# Replacements in a minibinder against an Emiliania huxleyi phosphoesterase

The starting design is an 89-residue minibinder that lays its strands and nearby loops against a calcineurin-like phosphoesterase domain-containing protein from Emiliania huxleyi. All structures and binding effects described here are computational predictions, not measurements.

Target sequence: MDHMQWYSVYGNHDYEAPDWRCGCLSDPKQCHQVQKHGARHRNTSWYMPSTYYHARPLPGVNIEVVALDMNAADASKSCPWLVQSEGCSPAQCLRTLAEREVASARMLRERVAANRGGNLLVVSHYPTDFLLGRRPGGIDTIGLLRSHETRISYFGGHRHATAAHESGYAGTASIAPNRNWLTGGGGGWACDGQQGFLVGEIMADGRAVNVETVLIDDARCCTDP

Starting binder: MSEVYVEIDEDGRLYVAEVDDDMTSVEAEQDDKTVTALVTPEGSWLLWVDSDGDSLSEWFDSLDDVLDTLEEYGFDVESLKWEYVDDDD

Folding the sequences together gives this model.
């Protein structure tokens, strides 16, 4: 049975414009896109039970998805002036995002420990350099991603490009022995040869392999109808 | 490990205090600069400073580190008047 499930995360733009009230809501289940959790359309469904969560996407396969909400790292854009005028203060928004970042870090620590010898797909709006030096709740988030005992594949966005980032790409931080990728090129923001998405395979033992870029041709990217 | 809570005295000064199981948020303003700080029960601090087009969003391990950073941003920390952020119902 073919079924495509979308495991979604919020970025700073989601907090800024289409769902600005989400930064004012202490319960992330009240956020607009989270409320669509479980919605179906043809052979797809929307999986977003919270702004941060973990899930087992494939029954019987040793792999877990861990979705982080790290939007406190870009608080000036995630808590915009519109929130100030209509919903809650910047301080209240910052508290909300901080709680979600701490909860994300605690969850990541728990899931890394629970999956020793196993595999995690960690997804976040932000590339790994946004995690350098950040210790939400005292937790070294990027240190967790550098686990030698849990195999981690990290997918970040924010930068509008699609690339494999095996340490050494400018603007990302290495999480060796684990691997990270940039998948922020899916929005069609520019026609610069860097827009597209990533495709990979999950093996029967849960390993994510053969992660490759699928780039959109510039001639197709910015073409008006 | 002892969980951290903060108090503000009658002069507006911020002190680390005993255990609470929630985050505590405080704010202050000085010379058109604003600061919001919050502390987790683990004693971890998130500092947000908005100062003349510069901003900082960063975690610190202690109140002393927060205050040192505020001095670097030009705050007179000895005269800051802190207020609790109202969780307004």
């Amino acid at each position: 049975m073919d079924h495509m499930q979308w495991y979604s995360v919020y970025g700073n733009h989601d907090y800024e414009a289409p769902d600005w009230r989400c930064g004012c809501l202490s319960d992330p289940k009240q956020c607009h896109q989270v409320q669509k959790h479980g919605a179906r359309h043809r052979n797809t469904s929307w999986y977003m039970p919270s702004t941060y969560y973990h899930a087992r996407p494939l029954p019987g396969v040793n792999i877990e998805v861990v979705a982080l909400d790290m939007n406190a790292a870009d608080a000036s854009k995630s808590c915009p002036w519109l929130v100030q005028s209509e919903g809650c203060s910047p301080a209240q928004c910052l508290r909300t995002l901080a709680e979600r970042e701490v909860a994300s870090a605690r969850m990541l620590r728990e899931r890394v420990a629970a999956n020793r010898g196993g595999n995690l797909l960690v997804v976040s709006h932000y590339p790994t350099d946004f995690l350098l030096g950040r210790r939400p709740g005292g937790i070294d988030t990027i240190g967790l991603l550098r686990s030698h005992e849990t195999r981690i594949s990290y997918f970040g966005g924010h930068r509008h490009a699609t690339a494999a980032h095996e340490s050494g790409y400018a603007g990302t931080a290495s999480i060796a022995p684990n691997r990270n990728w940039l998948t922020g090129g899916g929005g069609g923001w520019a026609c610069d040869g860097q827009q597209g998405f990533l495709v990979g395979e999950i093996m029967a033992d849960g390993r994510a392999v053969n992660v490759e870029t699928v780039l959109i041709d510039d001639a197709r990217c910015c073409t008006d109808p | 490990m002892s969980e951290v809570y903060v108090e503000i005295d009658e002069d507006g000064r911020l002190y680390v205090a005993e255990v609470d199981d929630d985050m505590t948020s405080v704010e202050a303003e000085q010379d058109d600069k604003t600061v919001t700080a919050l502390v987790t029960p683990e004693g971890s601090w998130l500092l947000w400073v908005d100062s003349d087009g510069d901003s900082l969003s960063e975690w610190f391990d202690s109140l002393d580190d927060v205050l040192d950073t505020l001095e670097e941003y030009g705050f007179d920390v000895e005269s800051l008047k802190w207020e609790y952020v109202d969780d307004d119902d």

The binder's Thr36, Leu38, Leu46 and Trp48 cover the target helix around Leu94, while its Trp59 lies between that helix and the target's Arg134 to Pro136 loop. Binder residues Glu42 and Asp61 form salt bridges with target Arg106 and Arg135, respectively. Each variant is compared with the reference, the best design up to that point.

## Methionine 23 to isoleucine, tryptophan 59 to phenylalanine

What is modeled here is Ile23 with Phe59, and the pair appears to impair binding severely. No reliable pose emerges. In the reference, loop residue Met23 touches the target's Ala98 and Glu99, and Trp59 hydrogen-bonds to target Glu101. Phenylalanine is smaller and lacks a ring NH, which may matter, though either replacement could be responsible.

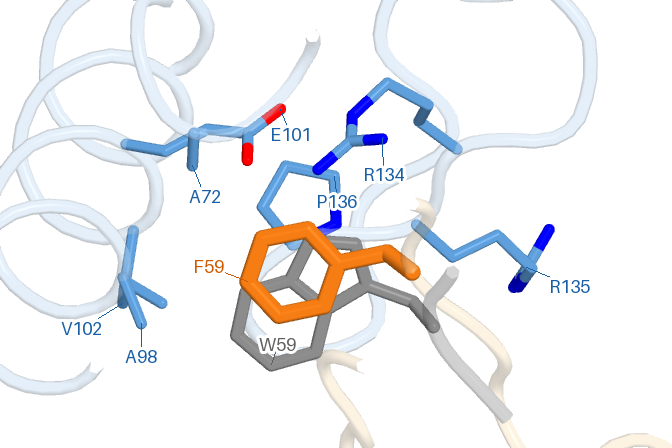
Tryptophan 59 to phenylalanine, with the old side chain gray, the new one orange, and target residues including Glu101 and Arg134 blue. Each close-up shows one of several predicted models, with close polar atoms joined by dashes; the text goes by what most predictions agree on, which may be fewer bonds.

## Glutamate 42 to valine, leucine 46 to arginine

Val42 and Arg46, compared with the reference, produce far looser predicted binding. The complex is left uncertain. Valine cannot keep the salt bridge to target Arg106, and arginine brings charge to a strand position that faces the target's nonpolar Leu94 and Ala98.

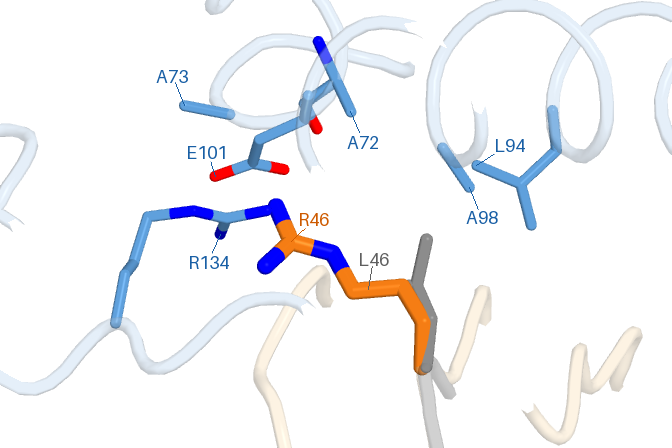
Leucine 46 to arginine, overlaid on the reference pose near target Leu94 and Ala98.

## Glutamate 42 to aspartate, serine 57 to phenylalanine

If the binder takes Asp42 and Phe57, it is expected to bind much less strongly. It finds no dependable placement. Aspartate may be too short to reach target Arg106, while phenylalanine puts a bulky ring where the strand's Ser57 hydrogen-bonds to the backbone of target Ala72.

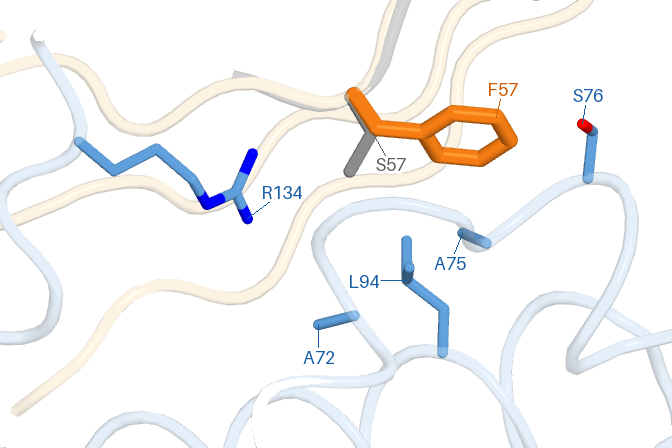
Serine 57 to phenylalanine, overlaid on the reference pose near target Ala72 and Arg134.

## Serine 25 to glutamate, glutamate 42 to lysine

Modeling Glu25 with Lys42 suggests greatly impaired binding. The pose is unresolved. Strand residue Ser25 only grazes target Arg95, so charge reversal beside target Arg106 is the more obvious suspect, though it is not tested alone.

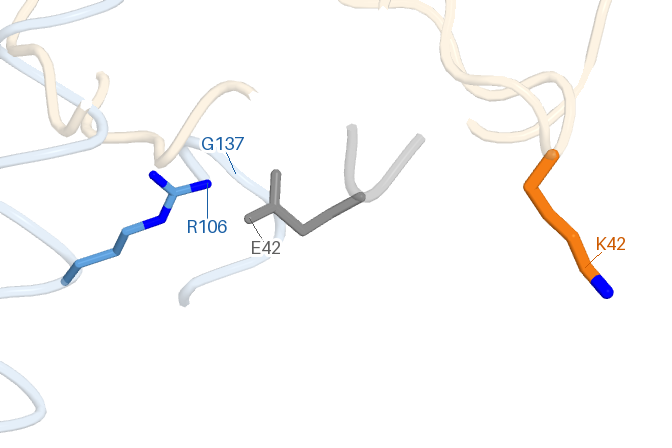
Glutamate 42 to lysine, overlaid on the reference pose near target Arg106 and Gly137.

## Serine 25 to aspartate, tryptophan 59 to isoleucine

Asp25 and Ile59 give far looser computed binding than the reference. No convincing complex forms. Isoleucine offers neither the broad ring that spans target Val102 and Pro136 nor a donor for target Glu101, and an acid near target Arg95 does not make up the difference.

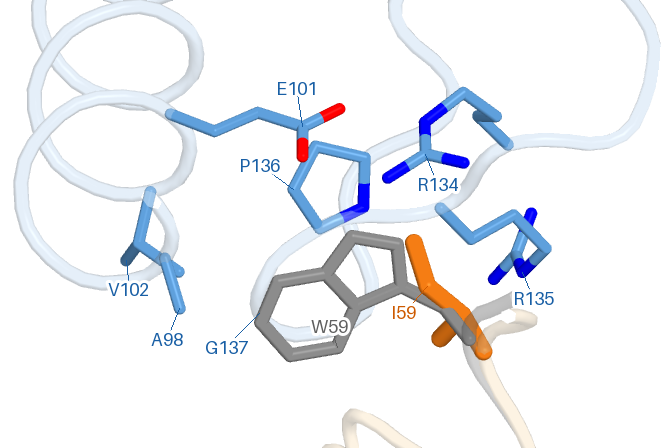
Tryptophan 59 to isoleucine, overlaid on the reference pose near target Glu101, Val102 and Pro136.

## Serine 25 to tryptophan, leucine 46 to tryptophan

With Trp25 and Trp46, the binder is predicted to hold the target much less strongly. Its position cannot be settled. Both large rings sit on strands facing the target helix, and either may crowd the fit that Leu46 makes with target Leu94 and Ala98.

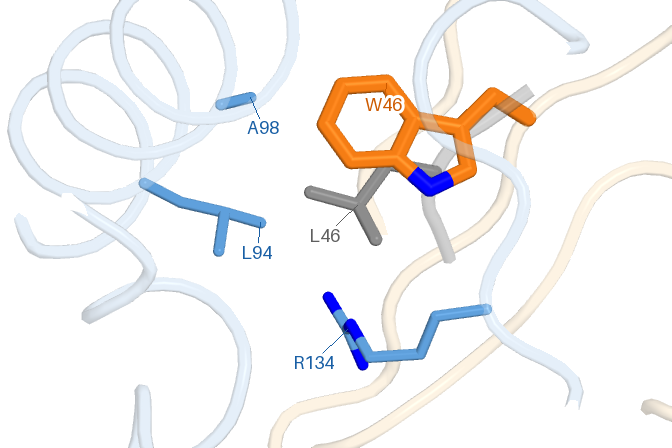
Leucine 46 to tryptophan, overlaid on the reference pose near target Leu94 and Ala98.

## Serine 25 to asparagine, leucine 46 to phenylalanine

Asn25 with Phe46 appears in the model to impair binding greatly. There is no trustworthy pose. Phenylalanine keeps position 46 nonpolar, so shape may matter beside target Leu94, although Asn25 could contribute.

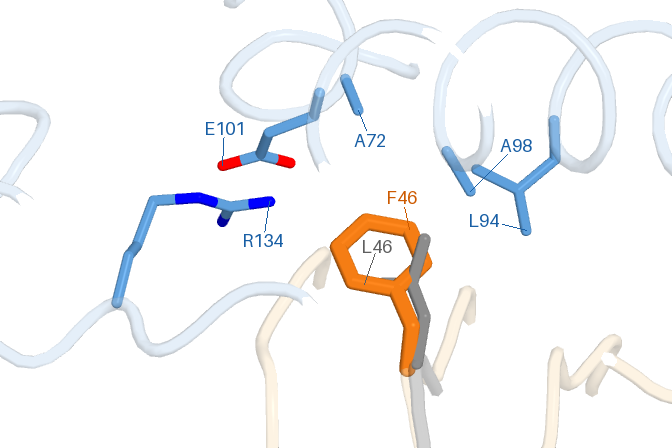
Leucine 46 to phenylalanine, overlaid on the reference pose near target Leu94 and Ala98.

## Leucine 38 to valine, aspartate 89 to asparagine

Val38 and Asn89 produce tighter predicted binding than the reference. The shorter valine still meets the target's Leu94 and Arg95 but gives up Ala98. At the binder's tail, Asn89 just brushes target Cys24, where aspartate had no lasting contact. These contacts do not readily explain the gain. This variant becomes the reference.

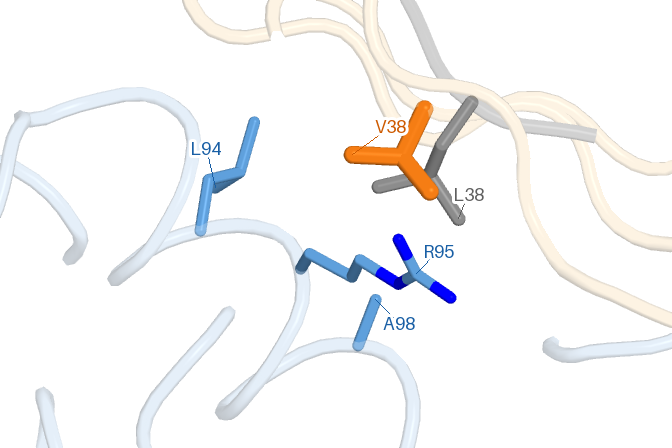
Leucine 38 to valine beside target Leu94, Arg95 and Ala98.

## Alanine 37 to threonine, leucine 46 to phenylalanine

Given Thr37 and Phe46, the binder is expected to bind far less strongly. No firm pose results. Ala37, on a strand, hardly reaches target Leu94. Phe46 has now fared badly with different partners, strengthening the inference that its ring fits poorly.

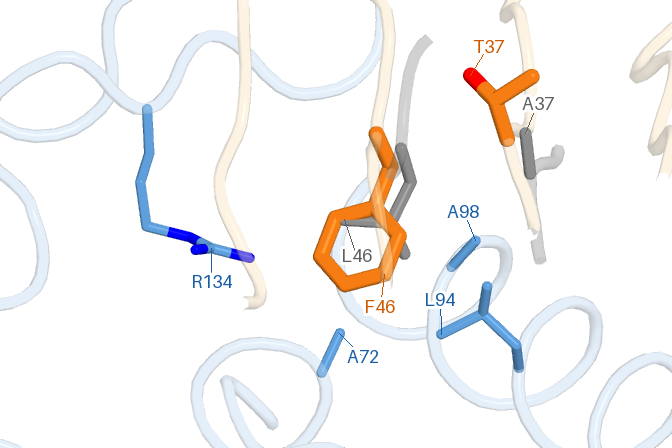
Leucine 46 to phenylalanine and alanine 37 to threonine, overlaid on the reference pose near target Leu94 and Ala98.

## Methionine 23 to phenylalanine, glutamate 27 to isoleucine

The modeled combination of Phe23 and Ile27 appears to enhance binding. Phe23 covers the same target residues as methionine (Arg95, Ala98, Glu99 and Val102) and restores a backbone hydrogen bond to Arg95. Ile27, like glutamate, merely skims target Ala91. Binder Val38 now reaches target Ala98, and binder Val85 and Asp86 engage target Gln92. A rigid ring may seat the loop better, but its effect is not isolated. Both replacements are kept.

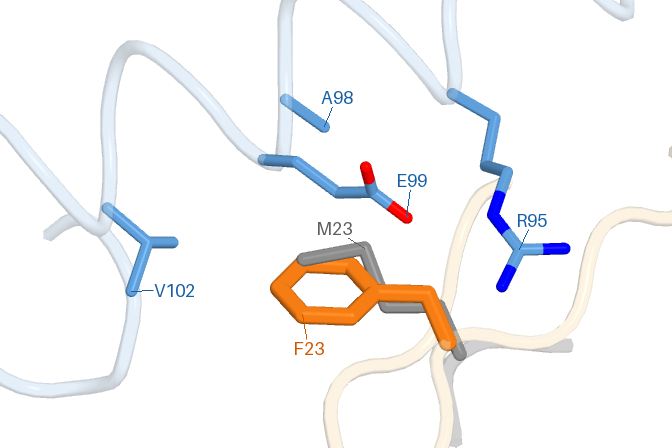
Methionine 23 to phenylalanine beside target Arg95, Ala98, Glu99 and Val102.

## Tryptophan 48 to methionine, tryptophan 59 to tyrosine, aspartate 86 to threonine, aspartate 87 to glutamine

Against the reference, these replacements produce much looser computed binding. Met48 loses the target's Ser76 and Cys79. Tyr59 retains the hydrogen bond to target Glu101 but loses Ala98 and Val102, suggesting that a donor alone is insufficient. In the tail, Thr86 drops the backbone bond to target Gln92, and Gln87 trades a salt bridge with target Arg95 for a hydrogen bond to Thr96. The binder's Asp61 also loses its salt bridge.

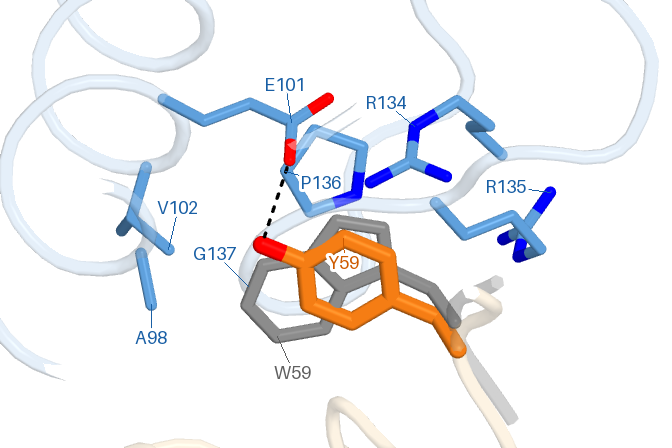
Tryptophan 59 to tyrosine among target Ala98, Glu101, Val102 and Arg134.

## Glutamate 42 to proline, glutamate 58 to lysine, aspartate 61 to tyrosine, aspartate 88 to glutamate

So edited, the binder is predicted to bind far less strongly. Its placement is indeterminate. Pro42, Lys58 and Tyr61 remove the acids paired with target Arg106, Arg134 and Arg135, respectively, plausibly spoiling the charge match. Glu88 is a milder change, at a position whose backbone bonds to target Gln92.

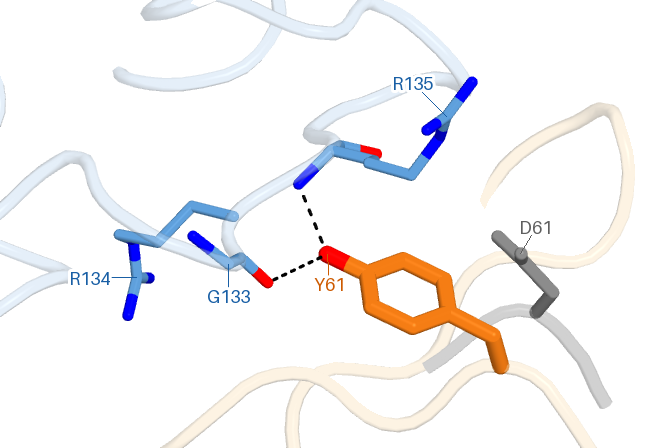
Aspartate 61 to tyrosine near target Gly133, Arg134 and Arg135.

## Valine 19 to proline, serine 25 to alanine, serine 44 to asparagine, aspartate 50 to glutamate

Modeled together, these replacements appear to enhance binding. Ala25 rests against target Arg95, which serine only grazed, perhaps because a small nonpolar group suits the arginine's aliphatic stem. Otherwise little changes: Pro19 stays off the interface, Asn44 still lies on target Gly137, and Glu50 remains marginal to target Ser76. Credit cannot be divided, and the whole set enters the reference.

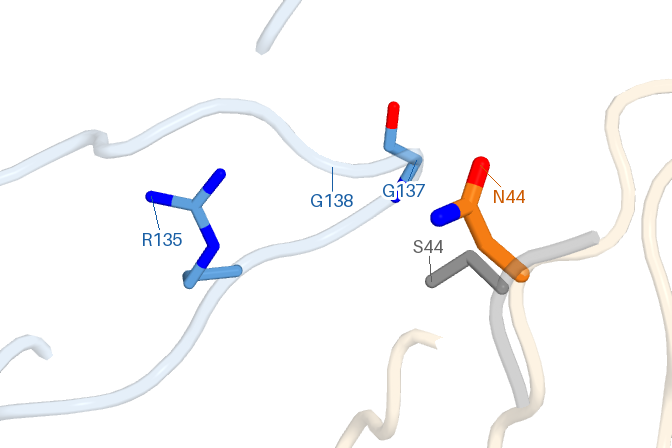
Serine 44 to asparagine beside target Arg135, Gly137 and Gly138.

## Glutamate 42 to aspartate, leucine 46 to valine, glutamate 50 to aspartate, aspartate 61 to asparagine

These replacements yield far looser predicted binding than the reference. No credible pose remains. Asp42 shortens the reach toward target Arg106, Val46 may underfill the space at target Leu94 and Ala98, and Asn61 removes the charge facing target Arg135. Asp50 reverts a peripheral position.

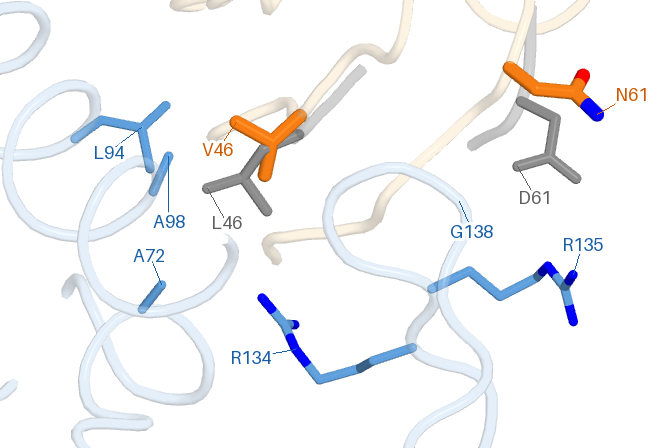
Leucine 46 to valine and aspartate 61 to asparagine, overlaid on the reference pose near target Leu94, Ala98 and Arg135.

## Valine 38 to tyrosine, aspartate 87 to phenylalanine

Carrying Tyr38 and Phe87, the binder is expected to bind less strongly. Tyr38 gains a hydrogen bond to target Glu99 but leaves Leu94, and binder Phe23 loses its packing on target Arg95, Ala98 and Glu99, as though the rings compete for space. Phe87 lies against target Ala91, Gln92 and Arg95 but forfeits the salt bridge and backbone hydrogen bond.

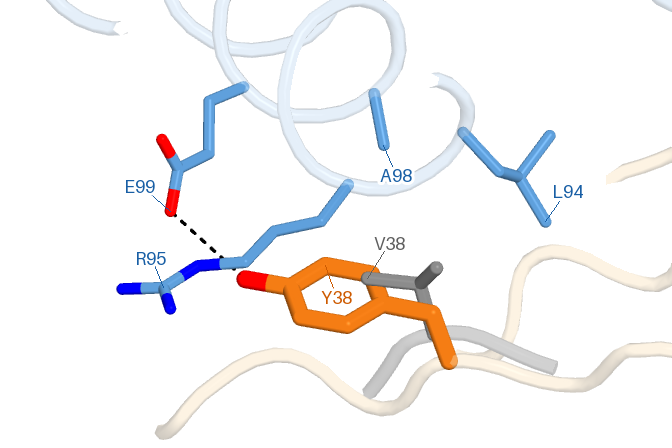
Valine 38 to tyrosine beside target Leu94, Arg95, Ala98 and Glu99.

## Isoleucine 27 to glutamine, tryptophan 48 to leucine, glutamate 50 to arginine, asparagine 89 to methionine

In the model, this combination appears to impair binding. Leu48 loses the target's Cys79 and Pro90, probably because it covers less surface than tryptophan. New hydrogen bonds, from binder Arg50 to the backbone of target Cys79 and from binder Ser55 to target Ser76, do not compensate. Gln27 stays peripheral, and Met89 loses a faint contact with target Gln92.

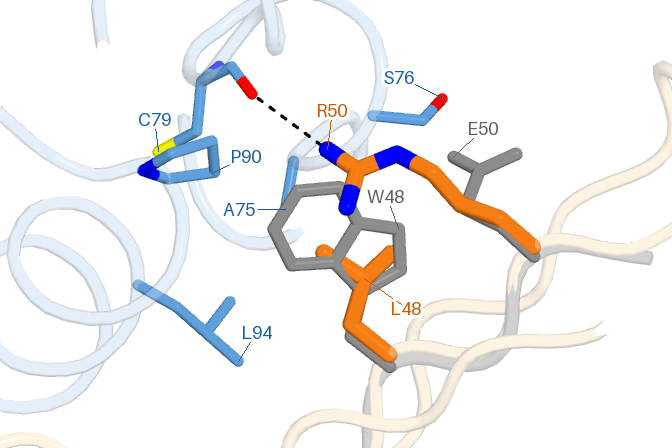
Tryptophan 48 to leucine and glutamate 50 to arginine near target Ser76, Cys79, Pro90 and Leu94.

## What this target wants from a binder

The best design carries Pro19, Phe23, Ala25, Ile27, Val38, Asn44, Glu50 and Asn89. It has a confidently modeled interface and is predicted to bind far better than the start.

Final binder: MSEVYVEIDEDGRLYVAEPDDDFTAVIAEQDDKTVTAVVTPEGNWLLWVESDGDSLSEWFDSLDDVLDTLEEYGFDVESLKWEYVDDDN

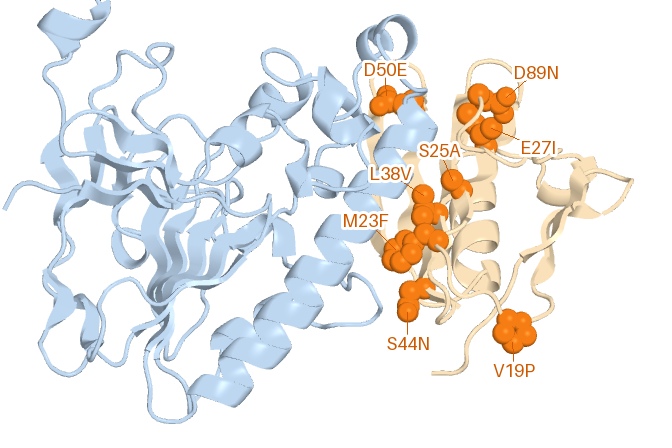
The final complex, with the target pale blue, the binder pale orange and side chains that differ from the start as orange spheres.

The predictions favor a closely fitted nonpolar face against the target's Leu94 to Val102 stretch: phenylalanine at binder position 23, alanine at 25, valine at 38 and leucine at 46. They favor tryptophans at 48 and 59, the latter supplying both breadth and a hydrogen bond to target Glu101, and a small serine at 57. Around this core, they favor binder acids Glu42, Glu58, Asp61 and Asp87, facing target Arg106, Arg134, Arg135 and Arg95, respectively.

They disfavor shrinking either tryptophan, resizing or charging Leu46, adding bulk at 38 or 57, and removing those acids or shortening Glu42. Because every variant combines replacements, each preference is an inference from groups of changes.